Mutational analysis of a nanobody against an OmpA-like protein

The target is a bacterial OmpA-like peptidoglycan-associated outer membrane protein, possibly a single domain of it. Its site combines a helical face with neighbouring strands and loops. The binder is a 123-residue nanobody, numbered sequentially rather than by an antibody scheme. All structures and binding outcomes here come from computation, not experiment.

Target sequence: MEAAQARTTQPLTRIEVNGHTDTSGPARYNQGLSERRAAAVAAELVRLGVPRHEIVTRGLGQTQPMVPTPDNTREPQNRRVEIVLR

Starting nanobody: QVQLQESGGGLVQAGDSLRLSCAASGRTFSKSLMGWFRQAPGKEREFVAASENGTAYADSVKGRFTISRNNAKNTVYLQMNSLKPEDTAVYYCVALQLFNEDSPDPDIPTTYWGQGTQVTVSS

Predicted starting complex, target first:
Amino acid sequence: MEAAQARTTQPLTRIEVNGHTDTSGPARYNQGLSERRAAAVAAELVRLGVPRHEIVTRGLGQTQPMVPTPDNTREPQNRRVEIVLR
Amino acid sequence: QVQLQESGGGLVQAGDSLRLSCAASGRTFSKSLMGWFRQAPGKEREFVAASENGTAYADSVKGRFTISRNNAKNTVYLQMNSLKPEDTAVYYCVALQLFNEDSPDPDIPTTYWGQGTQVTVSS
């Protein structure tokens, strides 16, 4: 029972937390920043009562902008955390 | 700053339906995860439902509760069908603001809570 429930829960990850940056600054630093942003949001969701196993975090760095920009460009709309509920 | 006002709670019988509403005021409603949490006497607060890009539900309410939102009215709803005594709790509307221009660190989420609305389901 527990193993079957765990399998069912794992494919049904309900909350993706995706961190993003703009293109300003080094890409490797932005990868780390995006991971920290996603982790901060996930931690808050857990504190609010969302079970940890329902949350998956991902840092995407500068690779998936909401608004296309040239490299090395500040864009507040790209500095974001996206939550996707599946 | 976001302010949340809940309504629609009350005393009902098992099997009845209720619809909770949460009106949000302030700037950032469309950029916020909106959700419902509940806390029964003597129990820890638990997640009920959330809406942002899609919806998510706690297993205990899936199929019975439906969250929806009307961004034009800055309002989120929780339709609760087939209510059971174990659904008795204070229901809280919650907004998790993922980007807050007024925060000293705009990468830190800000959580706003309503005051809660009591739902009591009698046998």

At the start, the binder's framework covers target Leu48, Gly49 and Val50. CDR2 lies beside target Leu85, while CDR3 spans the helix from Arg37 to Leu48 and reaches strand residues Val81 and Ile83.

The first variant, p.Ser51Gly, changes a CDR2 serine that only grazes target Leu85. It seems from the prediction to bind less strongly than the starting design. No reliable pose emerges; glycine may make the loop too flexible.

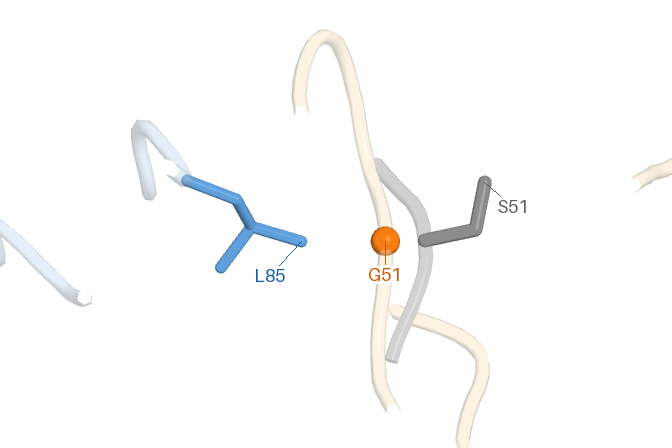
The p.Ser51Gly variant laid onto the earlier pose near target Leu85, with the old side chain gray, the new residue orange and the target blue. The close-ups each come from a single predicted structure, whose polar contacts are dashed; the discussion ignores those that don't recur across predictions.

In p.Glu52Asn, the original CDR2 glutamate makes marginal contact with target Ile83 and Leu85. The predicted result is a large improvement, and this becomes the best design so far. Asn52 hydrogen-bonds to the Ile83 backbone and rests against Leu85, although binder Pro109 loses target Ala40. A shorter, neutral amide probably suits this hydrophobic strand better than a carboxylate.

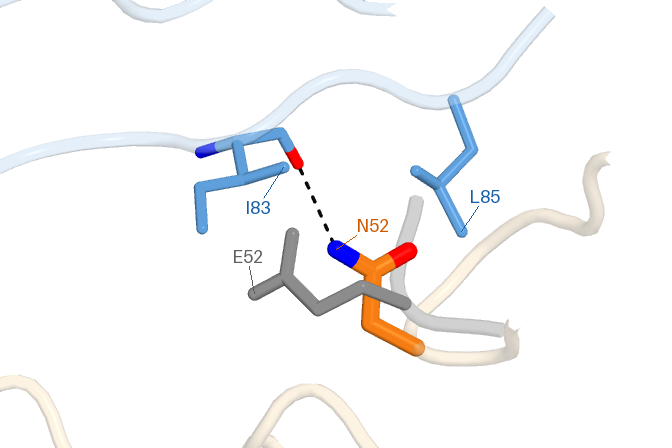
The p.Glu52Asn mutation with target Ile83 and Leu85.

The pair p.Ala50Val + p.Ala56Tyr replaces CDR2 alanines that respectively brush and contact target Leu85. Together they tighten predicted binding, and both are carried forward. Binder Val50 now sits against Leu85, while Tyr56 spreads over target Thr13, Arg14, Ile15 and Leu85 and hydrogen-bonds to Glu54. The larger side chains plausibly cover unused surface, though their contributions are not separated.

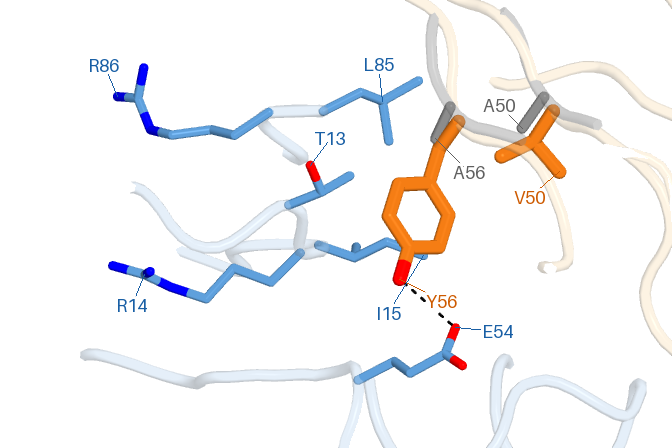
The p.Ala50Val + p.Ala56Tyr mutations with target Thr13, Arg14, Ile15, Glu54 and Leu85.

Next comes p.Thr28Ser + p.Ser32Tyr + p.Leu98Pro + p.Phe99Pro. The CDR1 residues have no steady contact; in CDR3, Leu98 touches target Val41 and Ile83, and Phe99 skims Arg79. This variant is a stronger binder in the model and becomes the best design so far. Both prolines contact target Val81, with Pro99 adding a backbone hydrogen bond to it and touching Val41. Binder Glu101 reaches target Pro76, while CDR1 positions 28 and 32 stay clear. The prolines may stiffen CDR3 in a fitting shape, but no mutation is isolated.

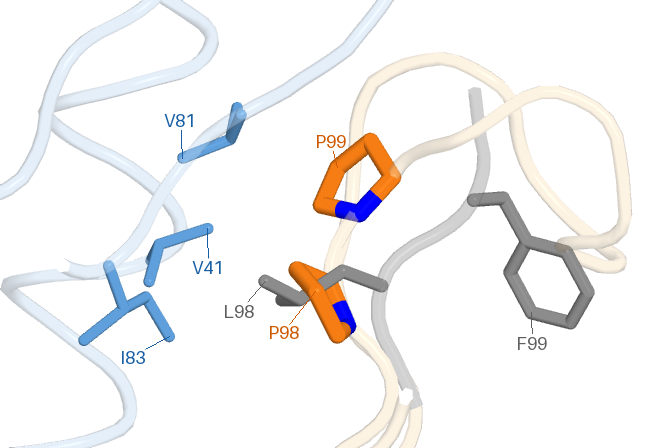
The p.Leu98Pro + p.Phe99Pro mutations with target Val41, Val81 and Ile83.

The variant p.Tyr56His + p.Leu96Arg + p.Pro99Ile + p.Pro109Leu alters the tyrosine and proline just described, plus Leu96, which lies on target Glu44 and Leu45, and Pro109, on Ala40, Val41 and Glu44. It appears in the model to bind far less strongly than the best design so far. Its placement is uncertain, so the loss cannot be traced to one change.

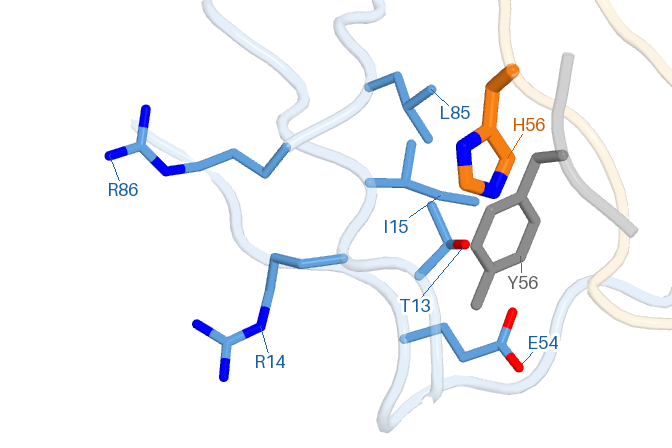
The p.Tyr56His mutation with target Thr13, Arg14, Ile15, Glu54 and Leu85.

In p.Leu33Ile + p.Pro109Trp, the CDR1 leucine touches target Ile83 and Leu85, and the proline sits against the helix. The computed outcome is a large regression, with no dependable pose. Tryptophan may crowd the helix, or isoleucine's branching may fit the strand poorly.

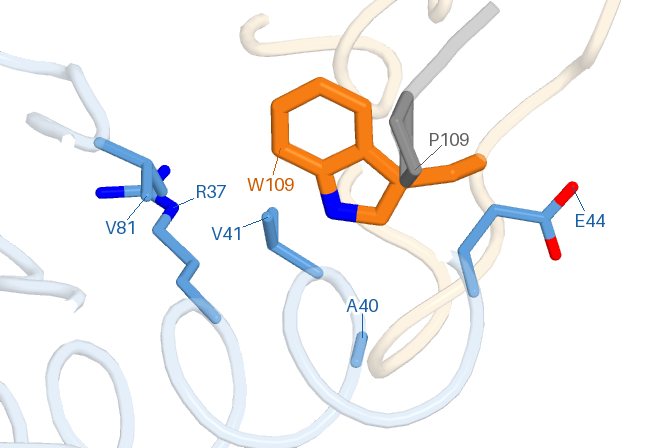
The p.Pro109Trp mutation with target Ala40, Val41 and Glu44.

The single mutation p.Leu96Gln replaces the leucine lying on target Glu44 and Leu45. Introduced into the best design so far, it greatly loosens predicted binding, and the complex cannot be modelled with confidence. Since glutamine is similar in size but polar, this position probably needs hydrophobic character.

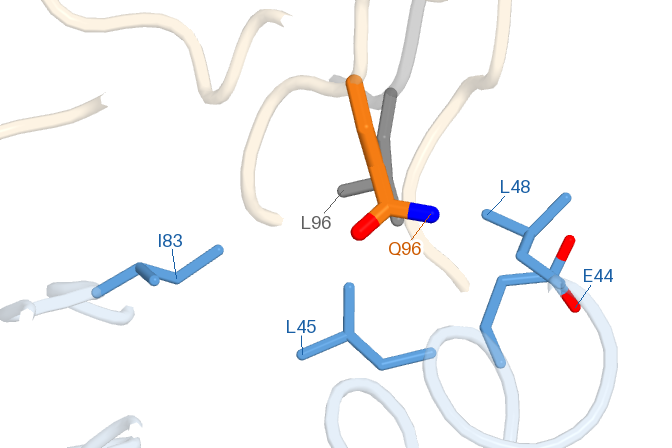
The p.Leu96Gln mutation with target Glu44, Leu45, Leu48 and Ile83.

With p.Asn52Thr + p.Glu101Asp, the residues replaced are the asparagine bonded to target Ile83 and a glutamate touching Pro76 and Gln77. Set against the best design so far, this is a much weaker predicted binder. Thr52 keeps the hydrogen bond, and Asp101 trades its loop contacts for a salt bridge with target Arg79. However, binder positions 33 and 52 leave target Leu85 and framework contacts are lost, which may outweigh the new charge pair.

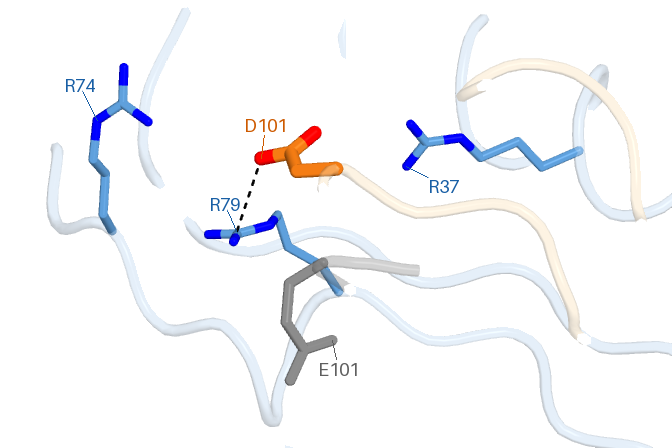
The p.Glu101Asp mutation with target Arg37, Arg74 and Arg79, the earlier binder laid onto the new pose.

The combination p.Asn52Leu + p.Tyr56Leu + p.Pro98Trp + p.Thr111Arg changes residues hydrogen-bonded to target Ile83 (Asn52), Glu54 (Tyr56) and Glu44 (Thr111), plus the proline on Val81. Predicted binding seems far weaker, and no convincing pose is found. Lost polar anchors and added bulk are both possible causes.

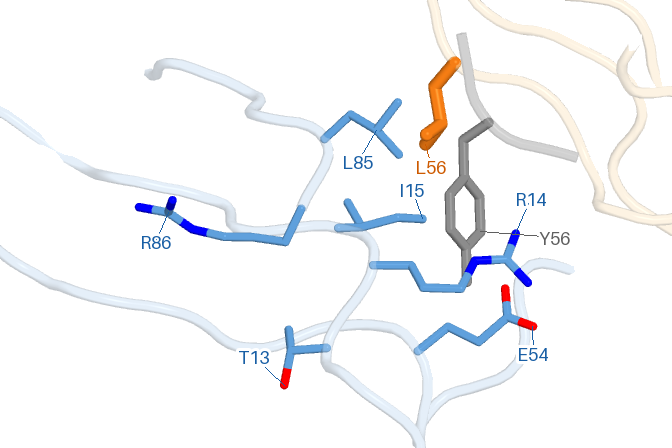
The p.Tyr56Leu mutation with target Thr13, Arg14, Ile15, Glu54 and Leu85.

In p.Asn52Asp + p.Gly54Ser + p.Pro99Val + p.Glu101Leu, the original residues meet target Ile83, Leu85 (only lightly for Gly54), Val81 and Pro76, respectively. The prediction is a large step back, and the pose shifts. Asp52 retains the Ile83 hydrogen bond, Ser54 meets Leu85 and Leu101 keeps Pro76, but Val99 moves to target Arg37. Losing the Val81 anchor may contribute, as may restoring a charge at position 52.

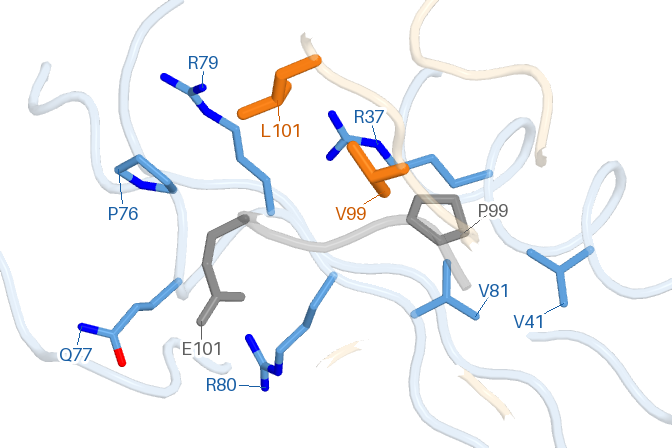
The p.Pro99Val + p.Glu101Leu mutations with target Arg37, Val41, Pro76, Gln77 and Val81.

The pair p.Pro99Lys + p.Glu101Ile replaces CDR3 residues that contact target Val41 and Val81, and Pro76 and Gln77, respectively. It sharply loosens modelled binding. Lys99 only grazes target Pro76 and Arg79, Ile101 has no steady partner, and binder Pro106 loses its backbone hydrogen bond to target Arg37. Lysine is probably a poor match for this arginine-rich region.

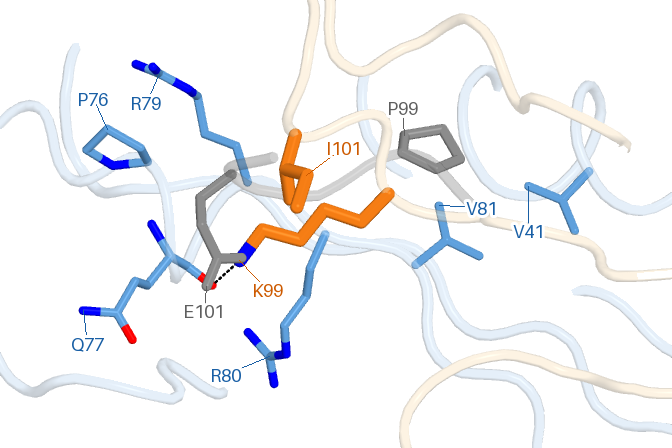
The p.Pro99Lys + p.Glu101Ile mutations with target Val41, Pro76, Gln77, Arg79 and Val81.

The variant p.Leu33Tyr + p.Thr55Tyr + p.Pro109Asn + p.Thr111Arg changes Leu33 on target Ile83 and Leu85, Thr55 at the fringe of Leu85, and Pro109 and Thr111 on the helix. It is a far weaker binder by computation. Without a trustworthy pose, contacts cannot explain the result.

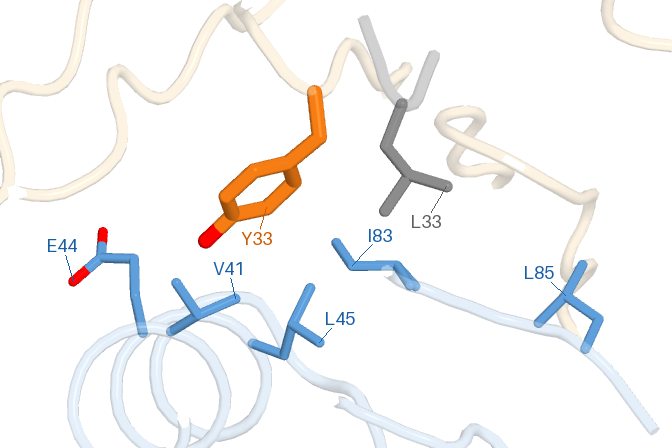
The p.Leu33Tyr mutation with target Val41, Glu44, Leu45, Ile83 and Leu85.

In p.Asn52Gly + p.Pro99Phe, both original residues hydrogen-bond to the target backbone, at Ile83 and Val81. The variant is expected to bind much less strongly than the best design so far. Both bonds disappear, and Phe99 lies against target Arg37 and Arg79. Binder Asn53 gains a backbone bond to target Leu85, apparently too little to compensate, and several framework contacts go.

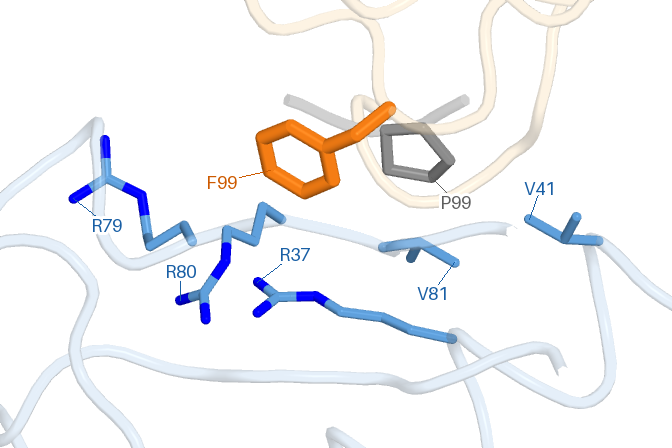
The p.Pro99Phe mutation with target Arg37, Val41, Arg79 and Val81.

The pair p.Pro99Tyr + p.Pro109Trp replaces prolines that both touch target Val41. The modelled result is a large regression. Tyr99 turns to target Arg80, Trp109 keeps only Ala40 and Glu44, and binder Glu101 leaves target Pro76 and Gln77. The rings may be too large to let CDR3 settle closely.

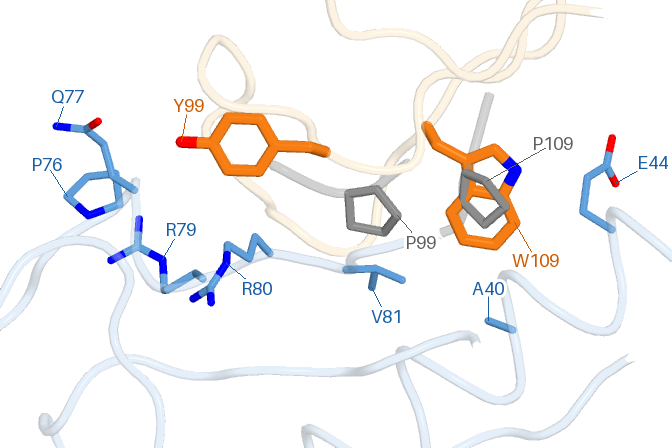
The p.Pro99Tyr + p.Pro109Trp mutations with target Ala40, Glu44, Arg80 and Val81.

In p.Tyr56Ala + p.Pro99Phe + p.Asn100Asp + p.Asp107Gly, Tyr56 and Pro99 hold their strand contacts, Asn100 skims target Arg79 and Arg80, and Asp107 forms a salt bridge with Arg37. The mutations loosen predicted binding. Ala56 keeps only target Arg14 and Leu85, Phe99 moves onto the nearby arginines, Asp100 makes no steady contact, and the bridge is lost. A new salt bridge from binder Asp59 to target Arg14 may partly offset this.

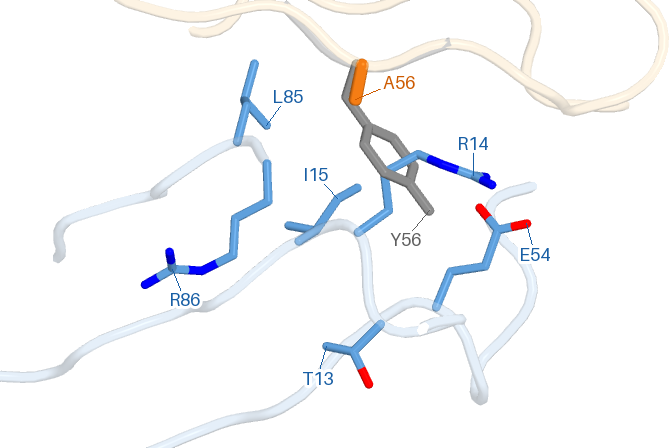
The p.Tyr56Ala mutation with target Thr13, Arg14, Ile15, Glu54 and Leu85.

The variant p.Tyr56Gly + p.Pro99Tyr again replaces the residues bonded to target Glu54 and Val81. It is a weaker predicted binder than the best design so far. Gly56 scarcely reaches the target, while Tyr99 hydrogen-bonds to target Arg37 and lies along Arg79 and Arg80. These contacts apparently do not replace those surrendered.

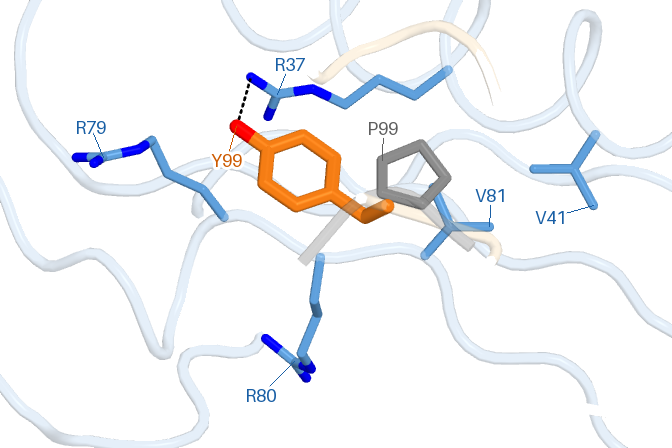
The p.Pro99Tyr mutation with target Arg37, Val41, Arg79, Arg80 and Val81.

In p.Ser51Tyr + p.Gly54Thr, both original residues only brush target Leu85. Predicted binding seems about the same, and the mutations are not carried forward. Tyr51 stays peripheral, while Thr54 adds a hydrogen bond to the Leu85 backbone without evident benefit. This edge of the interface appears to tolerate larger side chains.

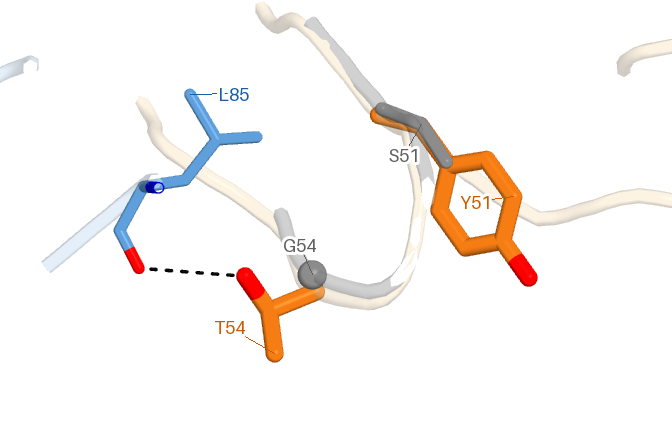
The p.Ser51Tyr + p.Gly54Thr mutations with target Leu85.

The best design overall carries p.Thr28Ser + p.Ser32Tyr + p.Ala50Val + p.Glu52Asn + p.Ala56Tyr + p.Leu98Pro + p.Phe99Pro. It is predicted to bind far better than the start, with a confidently modelled interface.

Final nanobody: QVQLQESGGGLVQAGDSLRLSCAASGRSFSKYLMGWFRQAPGKEREFVAVSNNGTYYADSVKGRFTISRNNAKNTVYLQMNSLKPEDTAVYYCVALQPPNEDSPDPDIPTTYWGQGTQVTVSS

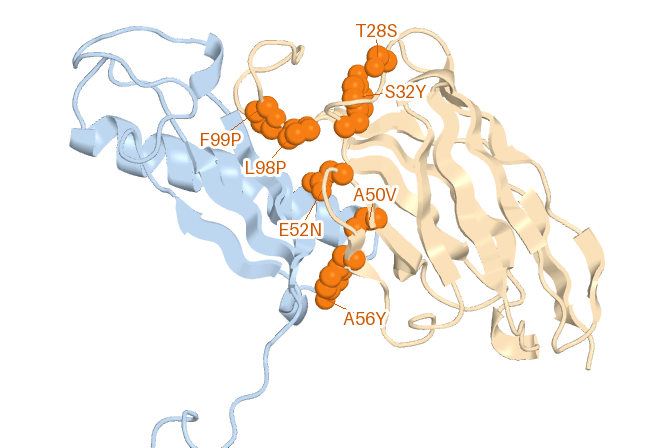
The whole final complex, with the target pale blue, the binder pale orange and side chains that differ from the start as orange spheres.

Against this target, the predictions favor a binder that grips both strand and helix. On the strand side, they favor neutral Asn52 bonded to the backbone of target Ile83, hydrophobic Leu33 and Val50 against target Leu85, and Tyr56 reaching target Glu54. In CDR3, they favor hydrophobic Leu96 over target Glu44 and Leu45, and compact prolines at 98, 99 and 109 around target Val81 and Val41. The best design also retains Asp107 paired with target Arg37, Thr111 bonded to Glu44, and the framework over Leu48. Only the preferences at 52 and 96 are supported by single mutations; the others rest on combined changes or modelled contacts.

The predictions disfavor glycine at 51, a polar residue at 96, and combinations that replace Asn52, Tyr56, Pro99 or Pro109. A new hydrogen bond or salt bridge is not expected to help when it comes at the cost of close packing elsewhere.